Researcher: The target is a bacterial DinB-like domain-containing protein.

Target sequence: MLETCRTLGEELVNARLEVEGSNSPYAVVVHCVGVMDFWAGHKVAGRPNHRDRDAEFRAVGTLADLEAQVAAGRQRFVEALTGAEWAAPCVGQDRPETHALPVGRTQGGALVHVLEELCQHRGQVEVTADVLRAGAARDEGRR

Starting minibinder sequence: SQLEKIERKLRVKLYEVDGATVVEFGQYKVELLPDGRSRITMKLSDDDKGKTETFDRPSITETFEILLAVIFDVPF

The two are predicted to dock like this:
């Protein structure tokens, strides 16, 4: 995920495709950190959570900021797993819009959901980056 | 074809076998046990020979430490 972002550079990492609802690689990675904080930090570990999912998808910043957010998010995630039990119920409350999906009933289910989301978004970032690079190459060729 | 390449980048498989949860993405297959142990299998090449490297993780924490490192492309 981050290698793709590094290769894109500071401008393209915040760029969106010319398709309604497209999210920048930067915002998708920020969203992944939000997924980790909610499902592990809140659902598994019971931490307070004031996640603003819509704000994640509006996020813009530098590659250095993105790498720092991922590093901090990974640390919070690992700390949240202290004392985790695979079959134990989740302790954090669900949000109304996320519903109590079957995956959110147990701590193992919540962690598998994090993995599923992150793997899907990894692929999304790679495809988005491929398209952004192709567009940049066409613009350079017009010079 | 480019459609096949795009499909492979987006493909994530999630299923259960004998109480283990299995996730497949990219070159990786992850088998998660209910006690937190896991087996991670990595393909070493794209060919059909199926050269792989397998390593086991003994806990939930150690499993997800390496998985996040792999997903985010950071050192572990």
């Amino acid at each position: 995920m981050l290698e793709t972002c590094r290769t894109l550079g500071e401008e393209l990492v915040n760029a969106r495709l010319e398709v309604e609802g497209s999210n920048s690689p930067y915002a998708v990675v920020v969203h992944c950190v939000g997924v980790m904080d909610f499902w592990a930090g809140h659902k598994v570990a019971g931490r307070p959570n004031h996640r603003d999912r819509d704000a994640e998808f509006r996020a813009v910043g530098t590659l250095a900021d993105l790498e720092a957010q991922v590093a901090a998010g990974r640390q919070r995630f690992v700390e949240a797993l202290t004392g985790a039990e695979w079959a134990a119920p989740c302790v954090g409350q669900d949000r109304p819009e996320t519903h109590a999906l079957p995956v959110g009933r147990t701590q193992g289910g919540a962690l598998v959901h994090v993995l599923e989301e992150l793997c899907q978004h990894r692929g999304q970032v790679e495809v988005t980056a491929d398209v952004l690079r192709a567009g940049a190459a066409r613009d350079e060729g017009r010079r | 074809s480019q459609l096949e390449k795009i499909e492979r980048k987006l493909r994530v498989k999630l299923y259960e076998v004998d109480g283990a949860t299995v996730v497949e993405f990219g070159q990786y297959k992850v088998e998660l046990l209910p006690d937190g142990r896991s087996r991670i299998t990595m393909k070493l090449s794209d060919d059909d020979k199926g050269k792989t490297e397998t390593f086991d993780r003994p806990s939930i924490t150690e499993t997800f430490e390496i998985l996040l490192a792999v997903i985010f492309d950071v050192p572990f």

Modeller: Every structure and outcome here comes from prediction rather than measurement.

Researcher: Is changing the binder's phenylalanines 25 and 72 to leucine favourable or unfavourable for binding?

Modeller: Unfavourable, as predicted against the starting design. Binder Phe25 rests on target Cys119, and Phe72 nestles among target Met1, Cys32, Met36, Val70, Arg74 and Leu118. The smaller leucines lose this packing, though either could be responsible for the decline.

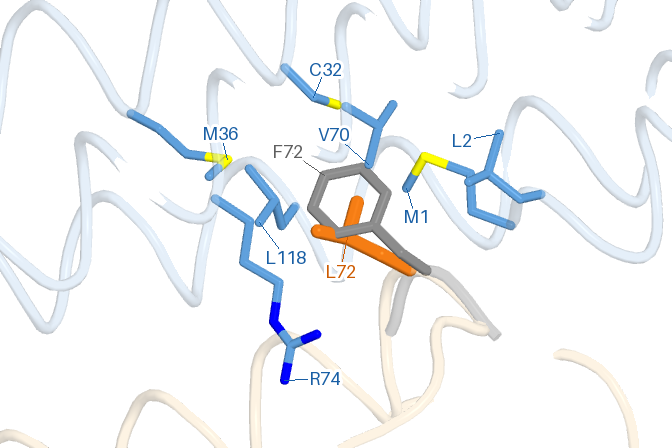
Phenylalanine 72 to leucine, with the old side chain gray, the new one orange and target residues, including Met36 and Leu118, blue. Here and below, any dashes link polar atoms that lie close in one sampled model; the text follows the consensus of the predictions, so the two can differ.

Researcher: Is it neutral to change isoleucine 6 to histidine, leucine 14 to lysine, leucine 67 to phenylalanine and phenylalanine 72 to isoleucine?

Modeller: No, it is predicted to be very detrimental. Binder Lys14 gains a salt bridge to target Glu116, but His6 only grazes target Val127, and Ile72 loses most of the ring's contacts. The starting design stays.

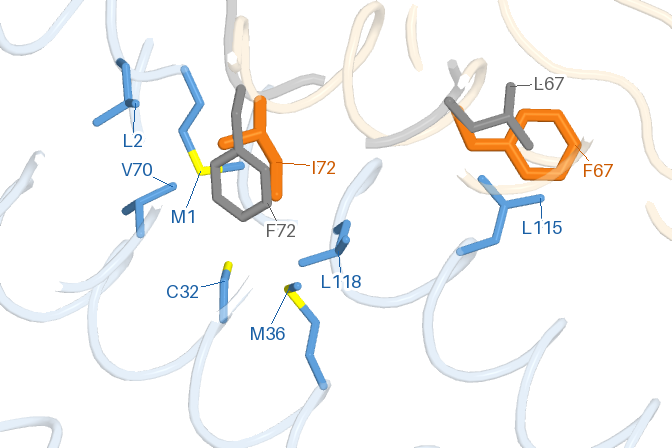
Phenylalanine 72 to isoleucine and leucine 67 to phenylalanine, with target Leu2, Leu115 and Leu118.

Researcher: What's the verdict on glycine 26 to glutamine?

Modeller: Favourable: stronger predicted binding. This binder loop position goes from no steady contact to hydrogen bonding with target Arg122 and Glu126, an amide being able to partner both charges. That arginine also gains bonds to the binder's second helix. This becomes the best design so far.

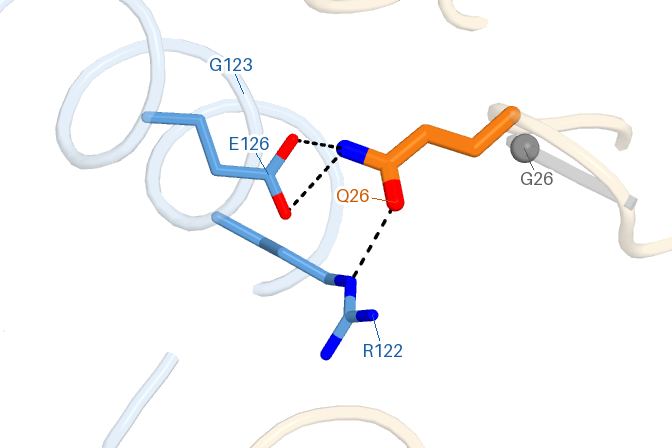
Glycine 26 to glutamine, with target Arg122 and Glu126.

Researcher: On that design, does leucine 68 to valine with isoleucine 71 to valine help or hurt?

Modeller: It hurts predicted binding badly. Both second-helix positions keep their partners, and binder Val68 even adds target Met36 and Leu118, so their contacts don't explain the drop.

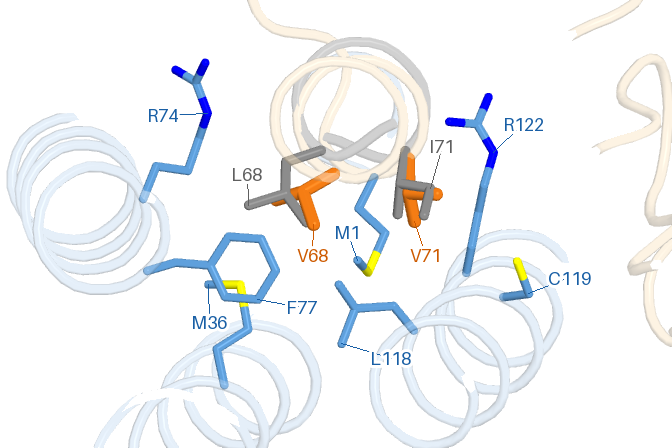
Leucine 68 and isoleucine 71 to valine, with target Phe77, Leu118 and Arg122.

Researcher: Is glutamate 65 to asparagine a neutral change?

Modeller: No, modelled binding is much weaker. This helix position still touches target Val78 and gains a hydrogen bond to target Arg74, but binder Lys9 loses its salt bridge to target Asp130. Removing a negative charge near an arginine may also matter.

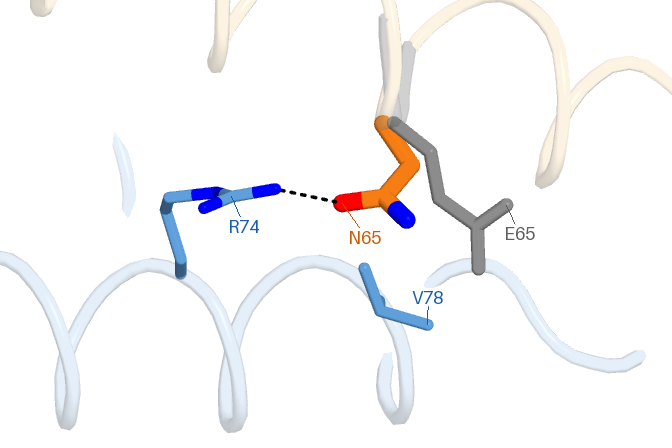
Glutamate 65 to asparagine, with target Arg74 and Val78.

Researcher: What's the verdict on threonine 21 to isoleucine with glutamine 26 to glycine?

Modeller: Unfavourable: far weaker predicted binding. Strand position 21 touches target Val112 either way, while glycine gives up the hydrogen bonds to target Arg122 and Glu126. That loss is the likelier cause, though this variant doesn't isolate it.

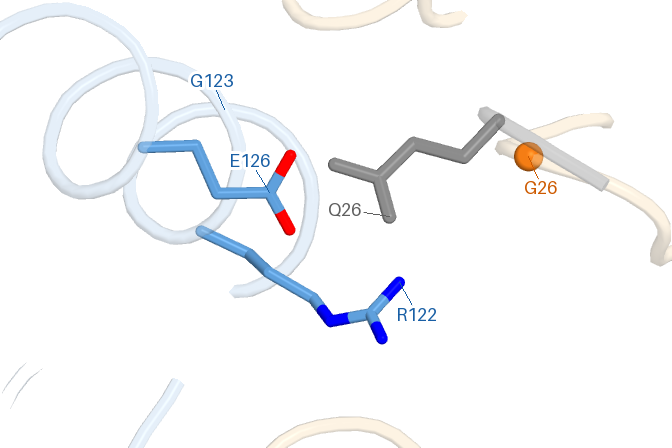
Glutamine 26 to glycine, with target Arg122 and Glu126.

Researcher: Is leucine 68 to phenylalanine with isoleucine 71 to alanine favourable or unfavourable?

Modeller: Neither; the prediction looks neutral. Binder Phe68 reaches further, to target Met36 and Val70, while Ala71 stops packing against target Cys119 and Arg122 but keeps its backbone hydrogen bonds. Neither change is kept.

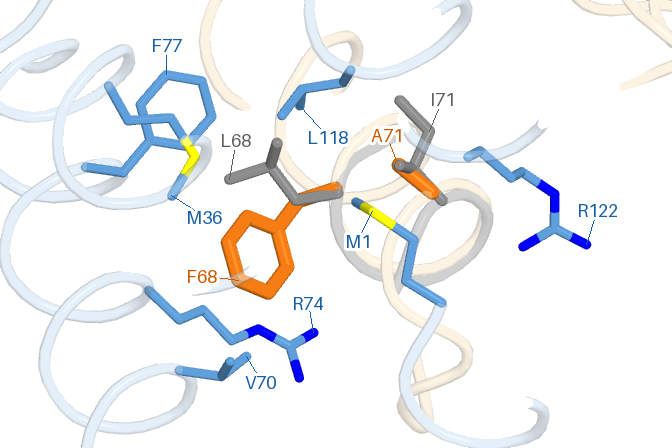
Leucine 68 to phenylalanine and isoleucine 71 to alanine, with target Met36, Phe77 and Leu118.

Researcher: Is leucine 32 to tyrosine neutral for binding?

Modeller: No, it is computed to be very detrimental. This third-strand position keeps target Trp86 and adds Leu115, while binder Ile60 loses target Ala84 and Glu85. The larger ring may crowd its neighbours.

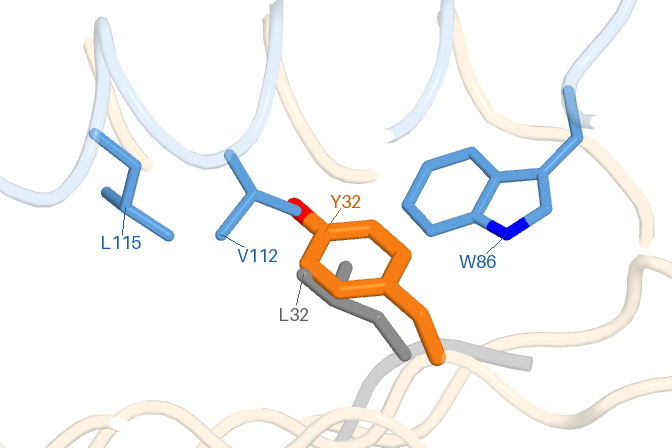
Leucine 32 to tyrosine, with target Trp86 and Leu115.

Researcher: What's the verdict on glutamine 26 to arginine?

Modeller: Unfavourable: weaker predicted binding. Arginine forms a salt bridge with target Glu126 but puts a positive charge beside target Arg122. The neutral amide, which bonds to both, seems better suited to this mixed pair.

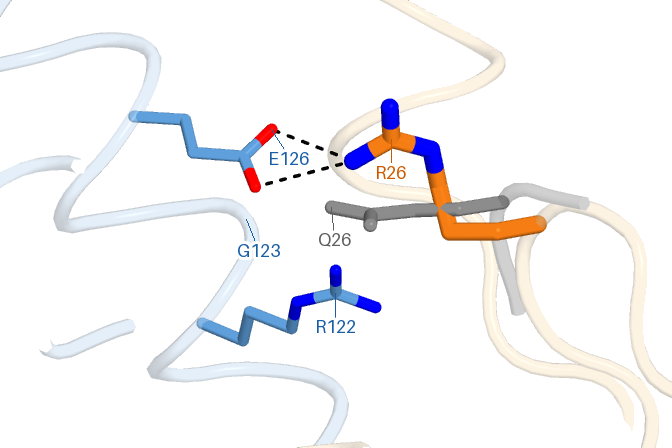
Glutamine 26 to arginine, with target Arg122 and Glu126.

Researcher: Does threonine 61 to valine with proline 75 to aspartate help or hurt?

Modeller: It helps, according to the prediction. Binder Thr61, on the second helix, only brushes target Leu81, whereas valine packs against it, plausibly because a methyl suits leucine better than a hydroxyl does. Position 75 stays at the fringe of target Arg74, though its new charge could contribute. Both changes enter the best design so far.

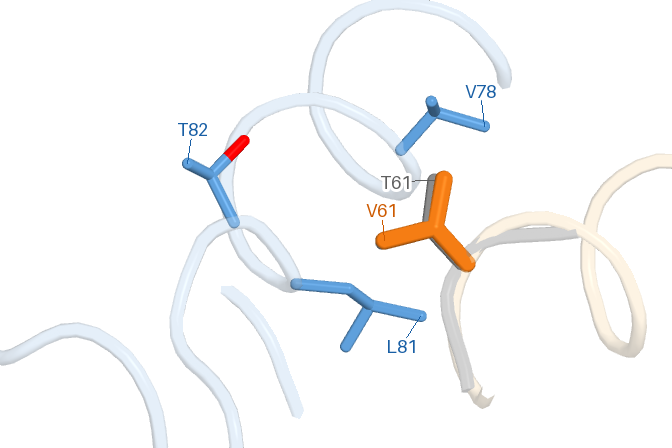
Threonine 61 to valine, with target Val78 and Leu81.

Researcher: Is leucine 68 to phenylalanine neutral by itself?

Modeller: Yes, it is predicted to be neutral. The ring adds target Met36 and Val70, but binder Phe72 and Val74 lose their packing against target Arg74, perhaps cancelling the gain. Leucine stays.

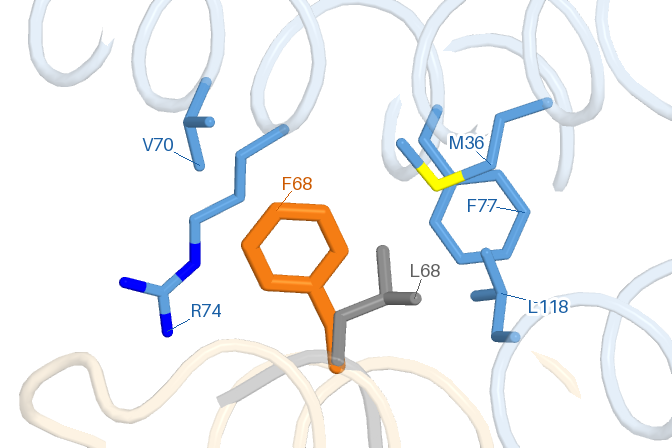
Leucine 68 to phenylalanine, with target Met36, Val70 and Arg74.

Researcher: What's the verdict on serine 38 to threonine?

Modeller: Unfavourable: much weaker modelled binding. Neither loop residue contacts the target steadily, but binder Ile60 loses target Ala84, and binder Phe64 loses target Trp86. The effect may be indirect, through the loop's shape.

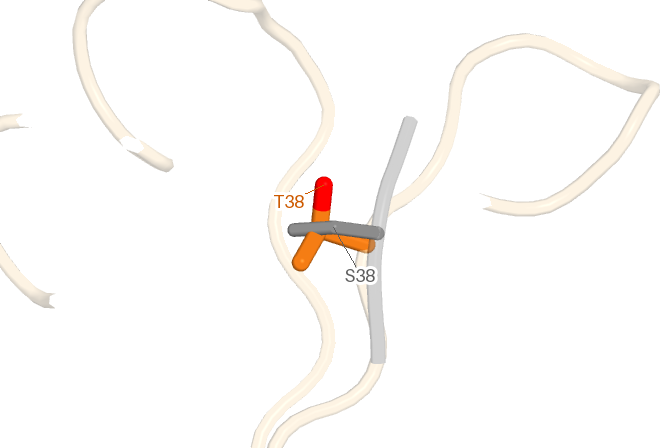
Serine 38 to threonine, with no target residue near enough to draw.

Researcher: Is leucine 10 to arginine with isoleucine 60 to leucine favourable or unfavourable?

Modeller: Strongly unfavourable in the prediction. Binder Leu10, on the first helix, lies against target Gly123 and Val127; arginine leaves that patch and approaches the like-charged target Arg122. Binder Leu60 keeps target Trp86 but trades Ala84 and Glu85 for Leu81. Either change could be costly.

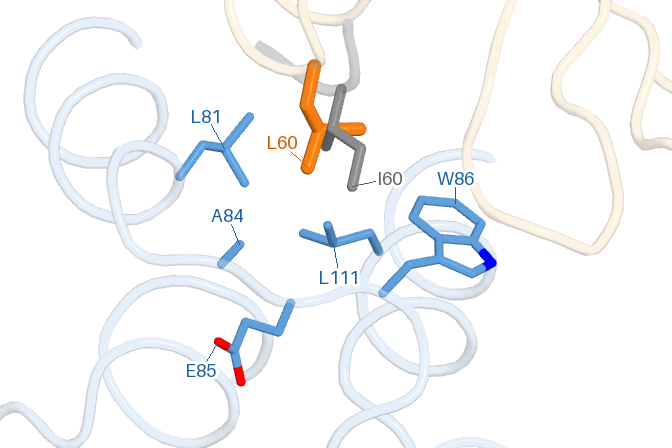
Isoleucine 60 to leucine, with target Leu81, Ala84 and Trp86.

Researcher: Is glutamine 26 to glycine neutral on its own?

Modeller: No, it is predicted to be very detrimental. The hydrogen bonds to target Arg122 and Glu126 vanish, as do that arginine's links to binder Val70, Ile71 and Asp73. This suggests the glutamine also holds the arginine in place for the second helix.

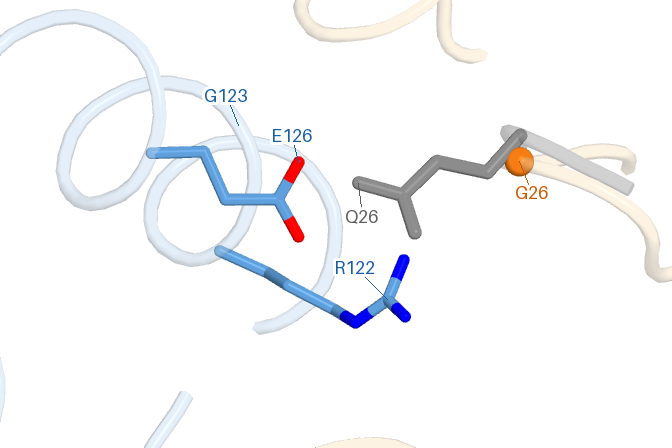
Glutamine 26 to glycine, with target Arg122, Gly123 and Glu126.

Researcher: What's the verdict on combining leucine 10 to isoleucine, valine 12 to isoleucine, isoleucine 60 to tryptophan and aspartate 73 to valine?

Modeller: Unfavourable: far weaker expected binding. The original residues touch widely spread target sites, including Val127, Cys119, Trp86 and Arg122 respectively. The variant's placement is too uncertain to describe new contacts or single out a cause.

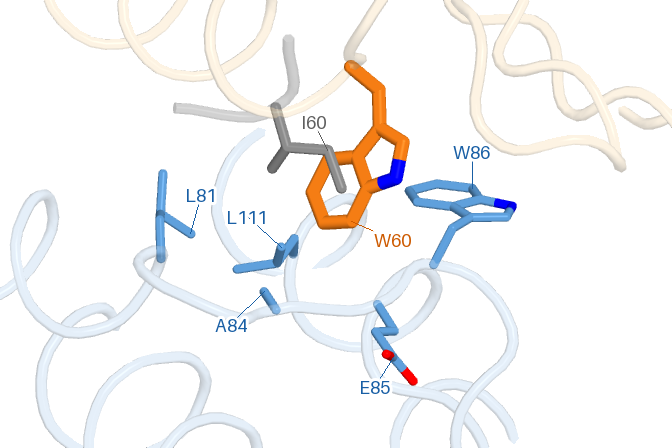
Isoleucine 60 to tryptophan, with target Leu81 and Trp86.

Researcher: Do proline 34 to valine, arginine 37 to lysine, valine 74 to aspartate and aspartate 75 to leucine together help or hurt?

Modeller: They help predicted binding. Binder Val34, on the third strand, packs against target Trp86, which proline only skims. Loop residue Lys37 meets target Glu85 and makes a backbone hydrogen bond with Trp86, where arginine has no steady contact. In the binder's tail, Asp74 exchanges packing against target Arg74 for a salt bridge with target Arg122, despite the nearby negative Glu126, and Leu75 has no lasting partner. The credit can't be divided, and all four enter the best design so far.

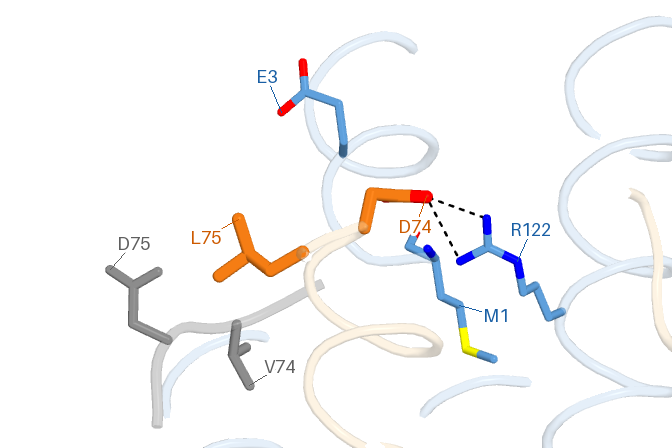
Valine 74 to aspartate and aspartate 75 to leucine, with the old binder overlaid on the new pose beside target Met1, Glu3 and Arg122.

Researcher: Is valine 23 to alanine a neutral change?

Modeller: No, computed binding is much weaker. This second-strand valine sits against target Leu115, which alanine hardly reaches, probably leaving a hydrophobic gap. Binder Lys37 also loses target Glu85 and Trp86.

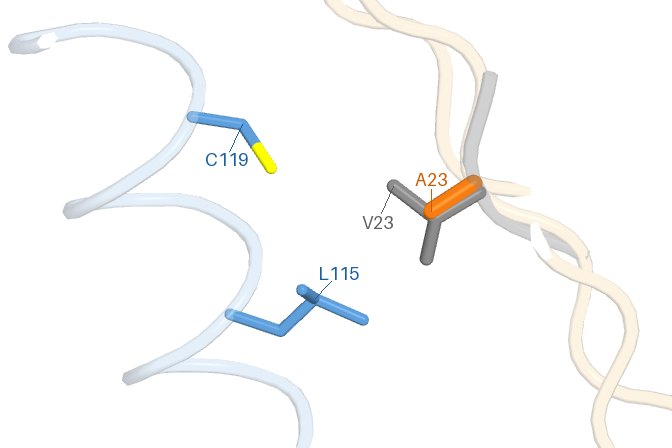
Valine 23 to alanine, with target Leu115 and Cys119.

Researcher: What's the verdict on leucine 10 to tyrosine with serine 38 to threonine?

Modeller: Unfavourable: far weaker predicted binding. Tyrosine keeps target Gly123 but swaps Val127 for Gln124, and binder Lys37 again loses its contacts. Since the threonine is harmful alone in an earlier variant, the tyrosine's share is unclear.

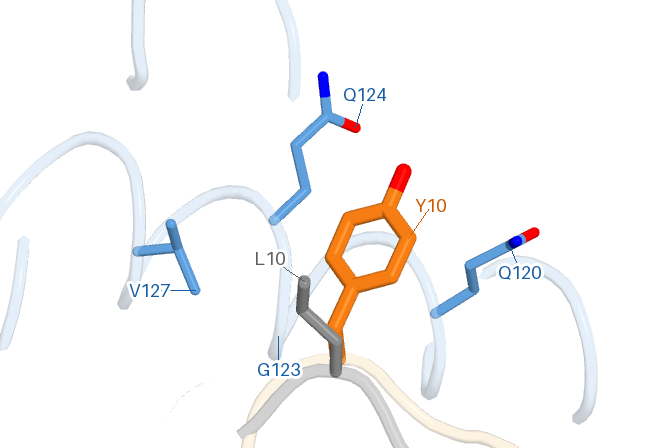
Leucine 10 to tyrosine, with target Gly123, Gln124 and Val127.

Researcher: Is valine 61 to serine with aspartate 74 to glycine favourable or unfavourable?

Modeller: Neither; it looks neutral in the model. Serine still touches target Leu81 and adds a hydrogen bond to the backbone of target Val78. Glycine drops both the attraction to target Arg122 and the repulsion from target Glu126, which may offset each other. Neither change is kept.

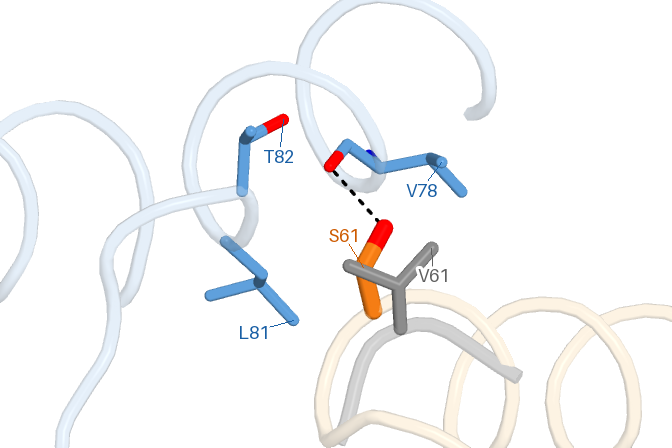
Valine 61 to serine, with target Val78 and Leu81.

Researcher: Which design is best overall?

Modeller: The one carrying Gln26, Val34, Lys37, Val61, Asp74 and Leu75. It is predicted to bind far better than the start, with a confidently modelled interface.

Final sequence: SQLEKIERKLRVKLYEVDGATVVEFQQYKVELLVDGKSRITMKLSDDDKGKTETFDRPSIVETFEILLAVIFDDLF

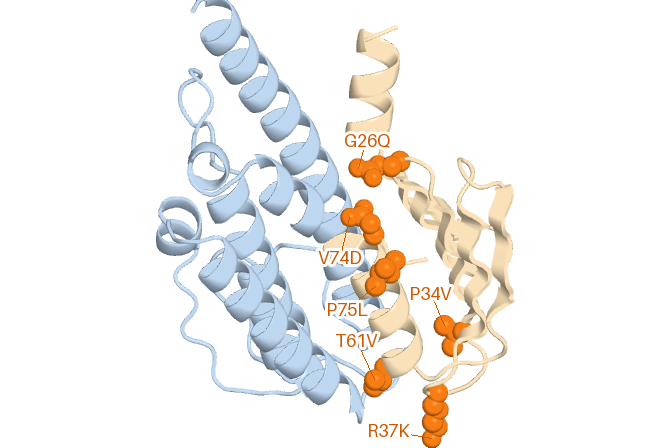
The final complex, with the target pale blue, the binder pale orange and side chains that differ from the start as orange spheres.

Researcher: What does this target want from a binder?

Modeller: The predictions favour a closely fitted hydrophobic face. Binder Phe72 sits by target Met36 and Leu118, Val23 against target Leu115, and Leu10 against target Gly123 and Val127. Every variant replacing one of these fares worse, though only Val23 is tested alone. Binder position 68 accepts leucine or phenylalanine.

Around target Leu81 and Trp86, the favoured design offers nonpolar Val34, Ile60, Val61 and Phe64, plus a backbone hydrogen bond from Lys37, although serine at 61 is tolerated alongside glycine at 74. The clearest polar preference is binder Gln26, a neutral amide bridging target Arg122 and Glu126.

On the binder, the predictions argue against glycine or arginine at 26, alanine at 23, tyrosine at 32, threonine at 38 and asparagine at 65. An added contact is not enough to justify a change, since several variants gain one locally while losing others across the interface.